The starting design is a 93-residue minibinder that lays several strands and a loop against the protein archease, meeting a helical surface and the neighbouring strand and loops. All structures and binding outcomes described here come from computational prediction, and none is measured.

Target sequence: MQTIGMDFQYLDHTADLEFIAYGKSLGECFENAGHALFSAILGAGKEEIMEMGGKEVKEIELKAPELEILLHDWLAELLFLFDVDRMAFTYFTVEISGNGEYTLTASANYEPFDPDRHRIQTEVKAVTYHNMEIKQEGGLYTARVVCDI

Starting design: RIERDPENNLELEVRDDRITSFSLDVDGNDRVLKIKAKDVDDVAKVILQLNENGRTQKVAVPPEERDGDEFSLPFEAKKGSPLIGRVGIRKKQ

In silico complex, binder last:
């Protein structure tokens, strides 16, 4: 029996942004992958970002034939919305269902990016499939992600 | 919403109603996505997110680099590669 109290961790010694996200469900794992991405972008911890509030909600629905494709598309959509619509995401609620074709539905809370309130610590160029891996061990889902910076 | 250039194997999701047209210039592996937009004085950036064979990349151009109402977004892609992209406009605040 394993117990993990960690939501995500960054891996050292890469020229890219690399993290592992954790969750007791696939939905929670994807939520924490989003938190890892935005903690890196904004240069703030998960708790600090969640305290910013973010009263606006973006509803997101995605479908993919594989979980790794779904994870990639999830993070890439969040990045696109940040880049284009200035959505600084603070909190996520993700549900994943399906068998043979996965459906993600999510509510993503955000506030408008404001350079007086936010900083961009890491400029993320792309979410990649490099070393991407989703697995379940001991009742815990893990998701490994590499982003180009 | 979804625009297609089947000759160049491109599917492009246009995420802003101000974008009125697009074309793709091809020179070997060099590509330039050209888009035309209205209300260009209110544009802070034009951003393309592109997926080629599973890799997402981003191209962003500021309005200072436009020619009239046209923005040019250069990228590289292999000839014949399926390209899935989305393009949007960041407004001035």
């Amino acid at each position: 029996m394993q117990t993990i109290g960690m939501d995500f961790q960054y891996l050292d010694h890469t020229a890219d942004l690399e993290f592992i996200a954790y969750g007791k469900s696939l939905g929670e794992c994807f939520e924490n992958a989003g938190h890892a991405l935005f903690s890196a972008i904004l240069g703030a911890g998960k708790e600090e970002i969640m305290e910013m509030g973010g009263k606006e909600v973006k509803e997101i629905e995605l479908k993919a034939p594989e979980l790794e494709i779904l994870l990639h598309d999830w993070l890439a959509e969040l990045l696109f919305l940040f880049d284009v619509d200035r959505m600084a995401f603070t909190y996520f609620t993700v549900e994943i269902s399906g068998n043979g074709e996965y459906t993600l539905t999510a509510s993503a809370n955000y506030e408008p990016f404001d350079p007086d309130r936010h900083r961009i610590q890491t400029e993320v160029k792309a979410v990649t499939y490099h070393n991407m891996e989703i697995k379940q061990e001991g009742g815990l889902y893990t998701a490994r992600v590499v982003c180009d910076i | 919403r979804i625009e297609r250039d089947p000759e160049n194997n491109l599917e492009l999701e246009v995420r802003d109603d101000r974008i009125t047209s697009f074309s793709l210039d091809v020179d070997g592996n060099d590509r330039v996505l050209k888009i035309k937009a209205k209300d260009v004085d209110d544009v802070a950036k034009v951003i393309l997110q592109l997926n080629e064979n599973g890799r997402t990349q981003k191209v962003a151009v500021p309005p200072e680099e436009r020619d009239g109402d046209e923005f040019s977004l250069p990228f590289e892609a292999k000839k014949g590669s399926p390209l899935i992209g989305r393009v949007g406009i960041r407004k001035k605040q």

Binder Arg15 and Arg86 each form a salt bridge with target Glu77 and lie against Phe80. Binder Ile47, Gln49, Lys58 and Arg90 meet the target between Ala76 and its own Arg86, while binder Thr56 hydrogen-bonds to target His72. Every mutation is made in the binder, on the best design so far, called the template.

## Variant 1: p.Gln49Arg

Binder Gln49, on a strand, hydrogen-bonds to the backbone of target Ala76 and rests against Ala76 and Phe80. If p.Gln49Arg is tested, it should come out behind the template.

Arginine reaches target Leu79 and Phe80, pairs with Asp83 and bonds to the Lys125 backbone. Binder Lys58 loses its contacts with target Val124 and Lys125, suggesting that the two cations compete for one site.

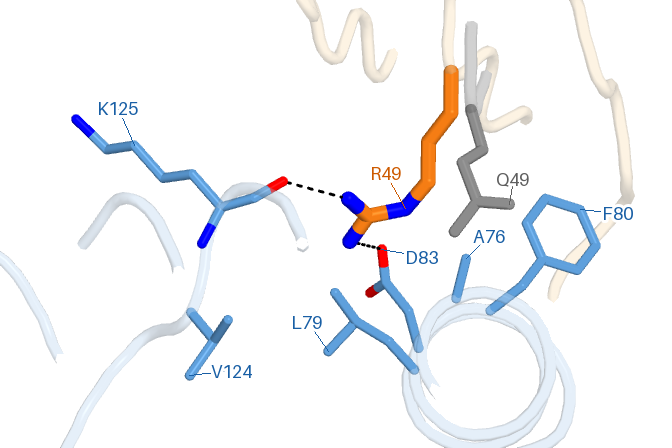
The p.Gln49Arg site, with the old side chain gray, the new one orange, and target residues including Ala76, Phe80 and Asp83 blue. The close-ups each come from a single predicted structure, whose polar contacts are dashed; the text goes by what most predictions agree on, which may be fewer bonds.

## Variant 2: p.Gly54Ser and p.Asp67Lys

Both positions lie in binder loops, where Gly54 grazes target Tyr129 and Asp67 has no lasting contact. The pair is likely an improvement, and it becomes the template.

Ser54 still only brushes Tyr129 and Lys67 finds no steady partner, although binder Thr56 now touches target Ala126. These contacts do not clearly explain the gain, and neither mutation can be credited alone.

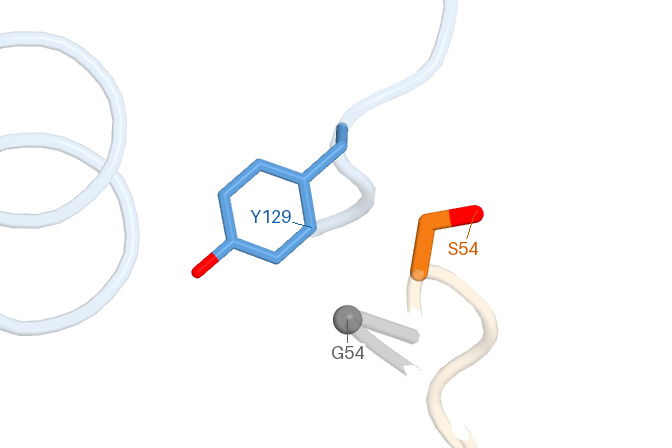
The p.Gly54Ser site beside target Tyr129.

## Variant 3: p.Ser54Tyr

The newly introduced Ser54 makes only glancing contact with target Tyr129. The prediction for p.Ser54Tyr is that binding goes up, and the mutation is carried forward.

Tyr54 lies against Tyr129, and two starting contacts return: binder Gln49 with target Ala76, and binder Thr56 with target His72. The aromatic ring probably spans a gap that small residues leave open.

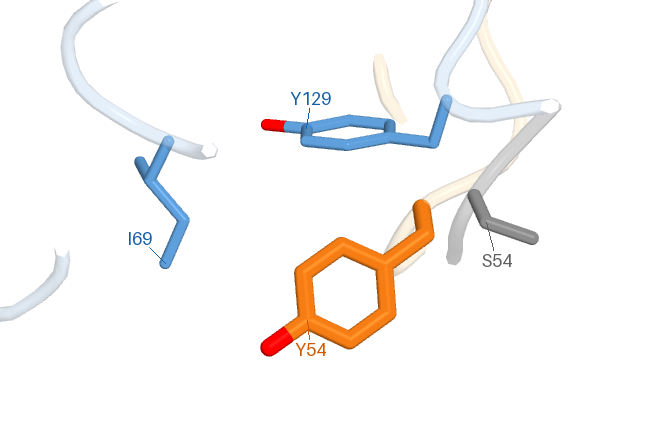
The p.Ser54Tyr site with target Ile69 and Tyr129.

## Variant 4: p.Lys58Glu and p.Arg90Gln

On the binder's strands, Lys58 pairs with target Asp83, bonds to the Val124 backbone and touches Lys125, while Arg90 bonds to the Asp83 backbone and lies against target Arg86. Predicted affinity after p.Lys58Glu and p.Arg90Gln is greatly reduced.

Gln90 keeps the backbone bond and the packing, whereas Glu58 loses the lysine's contacts and sets a negative charge beside Asp83. Charge reversal is the likelier cause, although it is not isolated.

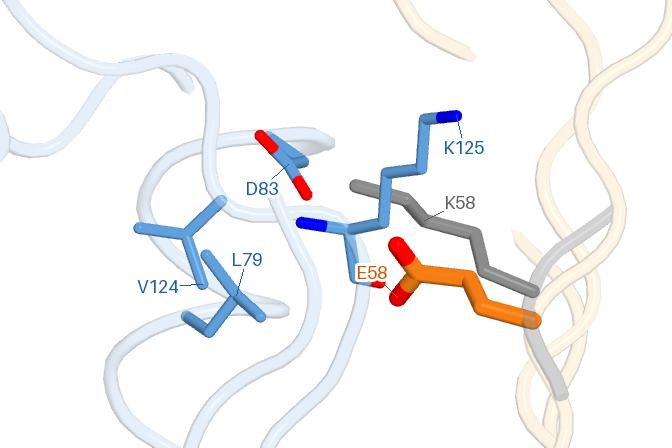
The p.Lys58Glu site with target Asp83, Val124 and Lys125.

## Variant 5: p.Arg15Lys

From a binder loop, Arg15 forms a salt bridge with target Glu77 and leans on Phe80. If tested, p.Arg15Lys should fall far behind the template.

Lysine retains the Phe80 contact but loses the salt bridge. Positive charge alone seems insufficient, perhaps because pairing from this loop needs arginine's longer reach and broad guanidinium group.

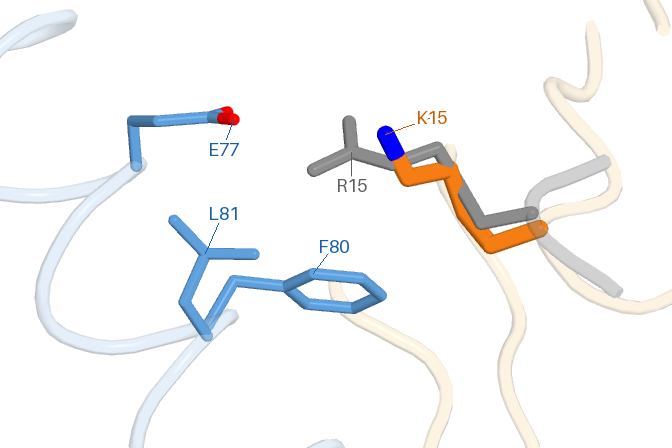
The p.Arg15Lys site with target Glu77, Phe80 and Leu81.

## Variant 6: p.Ala44Pro and p.Tyr54Asp

Binder Ala44, on a strand, skims target Arg86, and binder Tyr54 rests on target Tyr129. Together, these mutations are likely a major setback.

Pro44 has no stable contact, Asp54 scarcely reaches Tyr129, and binder Thr56 loses its bond to target His72. New contacts from binder Lys91 to target Val84 and Asp85 do not compensate. Loss of the ring, distortion of the strand by proline, or both may be responsible.

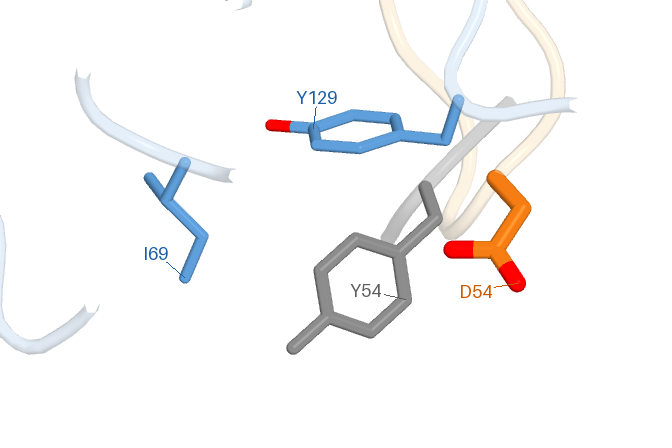
The p.Tyr54Asp site with target Ile69 and Tyr129.

## Variant 7: p.Arg86Tyr

Binder Arg86 projects from a strand onto target Glu77 and Phe80, forming a salt bridge with the former. The call for p.Arg86Tyr is that modelled binding drops sharply.

Tyrosine keeps only the Phe80 contact, and binder Gln49 lets go of target Ala76. A neutral ring apparently cannot replace the charge pair.

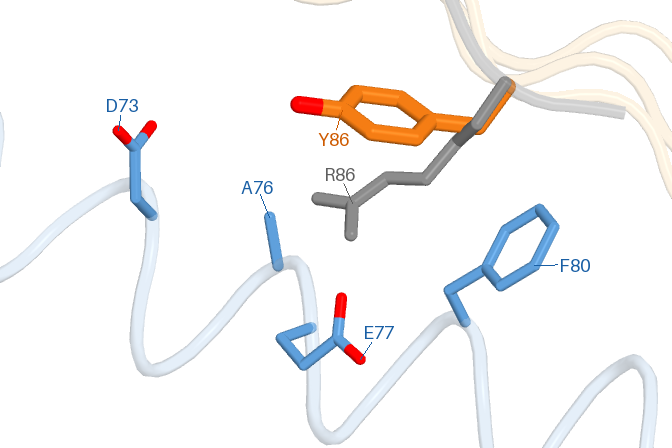
The p.Arg86Tyr site with target Ala76, Glu77 and Phe80.

## Variant 8: p.Ile47Tyr and p.Arg90Lys

Binder Ile47, on a strand, sits against target Asp83 and Val84, while binder Arg90 engages the Asp83 backbone and target Arg86. Expected affinity after both mutations is much lower.

The variant cannot be placed reliably on the target, so its contacts are unknown. Tyrosine may be too bulky, or lysine may miss the backbone bond.

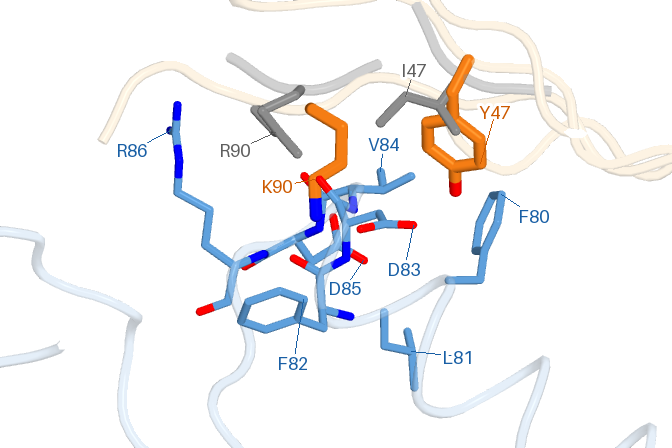
The p.Ile47Tyr and p.Arg90Lys variant laid onto the template's pose, with target Asp83, Val84 and Arg86.

## Variant 9: p.Arg86Lys

The template still has binder Arg86 paired with target Glu77 and touching Phe80. In a test, p.Arg86Lys should come out ahead, and this variant becomes the template.

Lysine preserves both the salt bridge and the Phe80 contact. Set beside the tyrosine result, this suggests that positive charge matters here, though the contacts do not explain lysine's advantage over arginine.

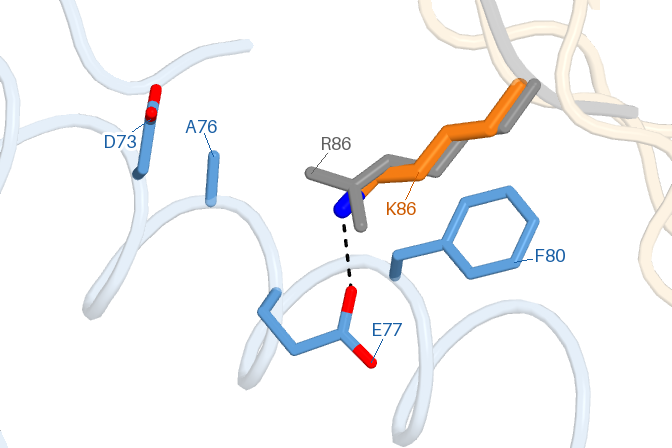
The p.Arg86Lys site with target Glu77 and Phe80.

## Variant 10: p.Ile47Val and p.Gly88Glu

Binder Ile47 covers target Asp83 and Val84, and binder Gly88, on another strand, lightly meets target Phe80 and Val84. This combination is likely a severe setback.

No dependable binding arrangement emerges. Valine may weaken the packing, and glutamate may force bulk and charge against a hydrophobic patch, but the effects cannot be separated.

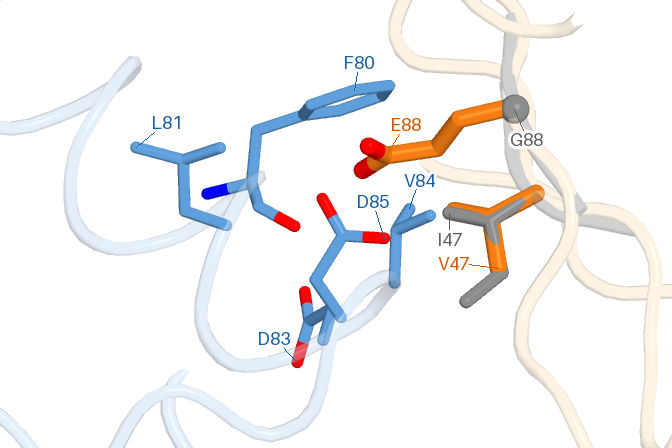
The p.Ile47Val and p.Gly88Glu variant laid onto the template's pose, with target Phe80, Asp83 and Val84.

## Variant 11: p.Gln49Ile and p.Gln93Tyr

Binder Gln49 contacts target Ala76 and Phe80, while the binder's terminal Gln93 touches target Arg86. The forecast for the pair is that binding goes down steeply.

Tyr93 adds a hydrogen bond to target Arg86 and contact with Pro115, but Ile49 touches only Phe80. Binder Thr56 and Lys58 also lose their hydrogen bonds. Gains at the terminus seem unable to offset these losses, whichever mutation causes them.

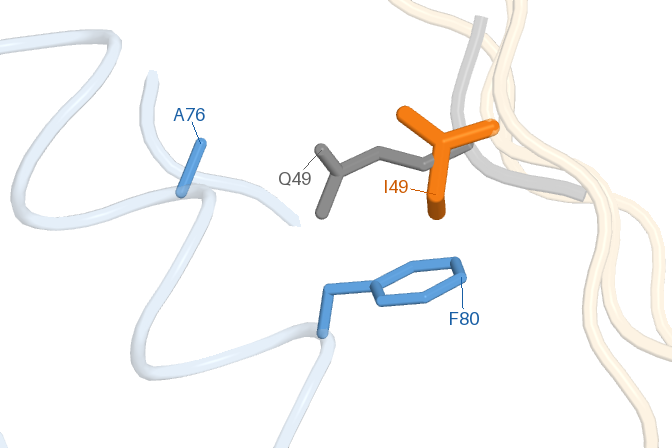
The p.Gln49Ile site with target Ala76 and Phe80.

## Variant 12: p.Gln49Phe

Here binder Gln49, which bonds to the target's Ala76 backbone and touches Phe80, changes alone. Predicted affinity after p.Gln49Phe is about unchanged, and the template keeps glutamine.

Phenylalanine settles against target Leu79 and Phe80, while the Ala76 bond and the bond from binder Lys58 to target Val124 disappear. Hydrophobic packing plausibly repays the lost hydrogen bonds.

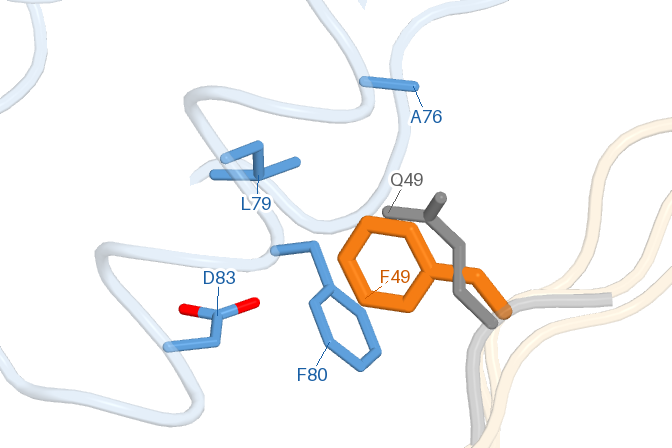
The p.Gln49Phe site with target Ala76, Leu79 and Phe80.

## Variant 13: p.Arg15Leu

Binder Arg15 offers both a charge to target Glu77 and a packing surface to Phe80. Put to the test, p.Arg15Leu should trail the template by a wide margin.

The binder's placement becomes uncertain. Leucine cannot form a salt bridge, so this result, like that for lysine, points to a need for the link to Glu77.

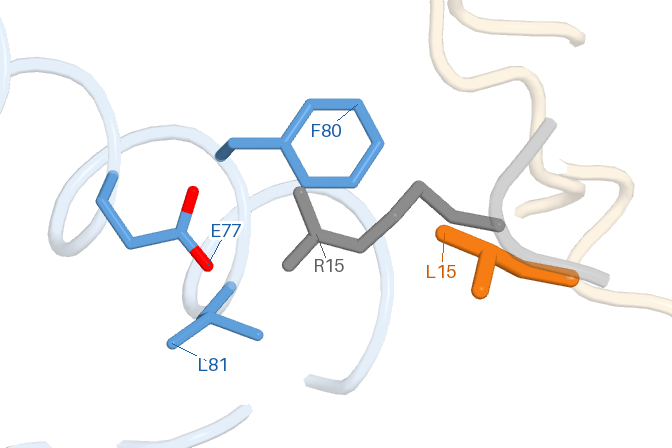
The p.Arg15Leu site with target Glu77, Phe80 and Leu81.

## Variant 14: p.Gly88Ser

Lacking a side chain, binder Gly88 only just reaches target Phe80 and Val84. The p.Gly88Ser mutation is likely a setback.

Serine contacts both residues more fully, but binder Tyr54 loses a contact that it makes with target Ile69 in the template. Even a small polar side chain may nudge the binder away from its preferred fit.

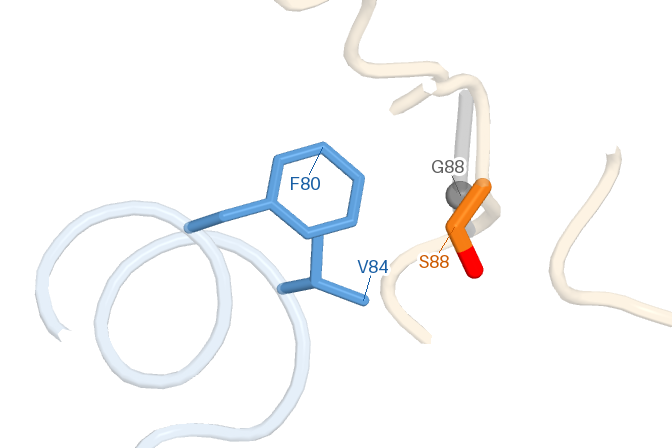
The p.Gly88Ser site with target Phe80 and Val84.

## Variant 15: p.Ile47Phe and p.Val87Tyr

Binder Ile47 lies on target Asp83 and Val84, while the binder's strand residue Val87 hardly meets target Phe80. The call for the pair is a large fall in computed binding.

Both aromatic residues keep their predecessors' partners, so the contacts leave the loss unexplained. Their bulk may strain the interface or the binder's own fold.

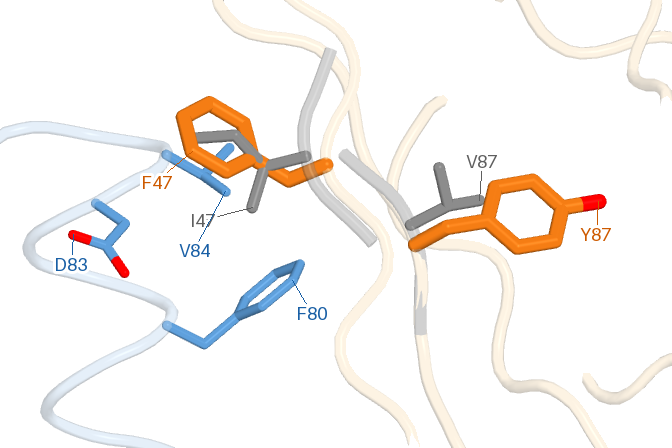
The p.Ile47Phe and p.Val87Tyr sites with target Phe80, Asp83 and Val84.

## Variant 16: p.Arg90Gly

Binder Arg90 bonds to the target's Asp83 backbone and lies against target Val84 and Arg86, close to the latter's like charge. Modelled affinity after p.Arg90Gly is greatly reduced.

Glycine merely grazes Val84, and the backbone of binder Lys91 switches its hydrogen bond from target Arg86 to Val84. Arginine's contacts probably outweigh any repulsion, and glycine may also loosen the strand.

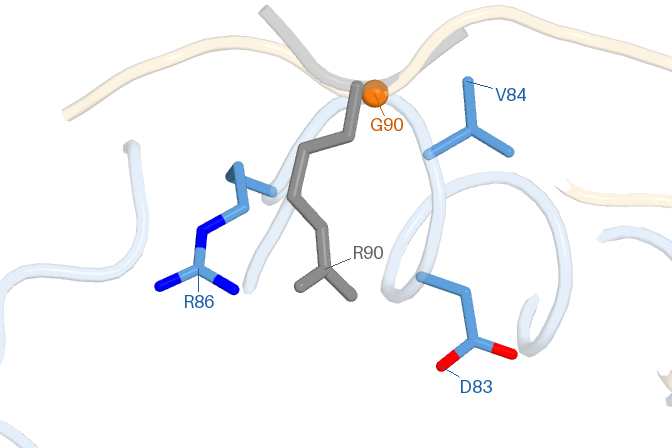
The p.Arg90Gly site with target Asp83, Val84 and Arg86.

## The resulting design and the target's preferences

Variant 9 is the best design overall, differing from the start by p.Gly54Tyr, p.Asp67Lys and p.Arg86Lys. It is predicted to bind far better than the starting design, with a confidently modelled interface.

Final design: RIERDPENNLELEVRDDRITSFSLDVDGNDRVLKIKAKDVDDVAKVILQLNENYRTQKVAVPPEERKGDEFSLPFEAKKGSPLIGKVGIRKKQ

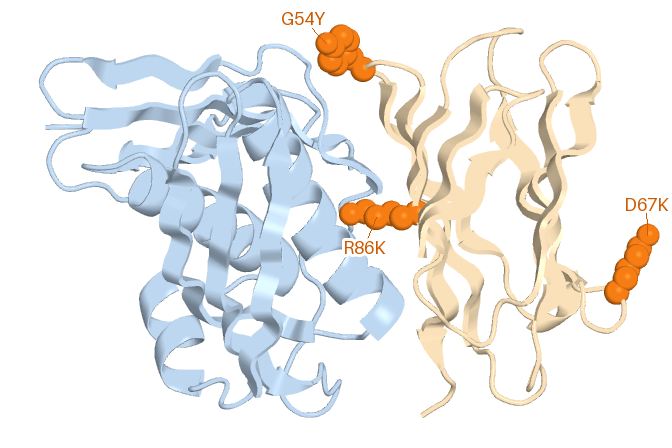
The final complex, with the target pale blue, the binder pale orange and the side chains that differ from the start as orange spheres.

The predictions favor two binder cations that pair with target Glu77 while touching Phe80: arginine at position 15 and, preferably, lysine at 86. They also favor tyrosine at binder position 54, against target Ile69 and Tyr129. Around target Asp83 and Val84, they support keeping binder Arg90, along with Ile47 and Lys58, although the evidence for those two comes only from paired mutations. Binder position 49 accepts either hydrogen-bonding glutamine or hydrophobic phenylalanine, and the separate value of binder Lys67 is unknown.

The changes to avoid, on these predictions, are loss of either salt bridge to Glu77, arginine at binder position 49, and probably an acidic residue facing target Asp83 or an aromatic ring at binder position 47. Binder position 88 is best left as glycine, which appears to leave room for target Phe80 and Val84.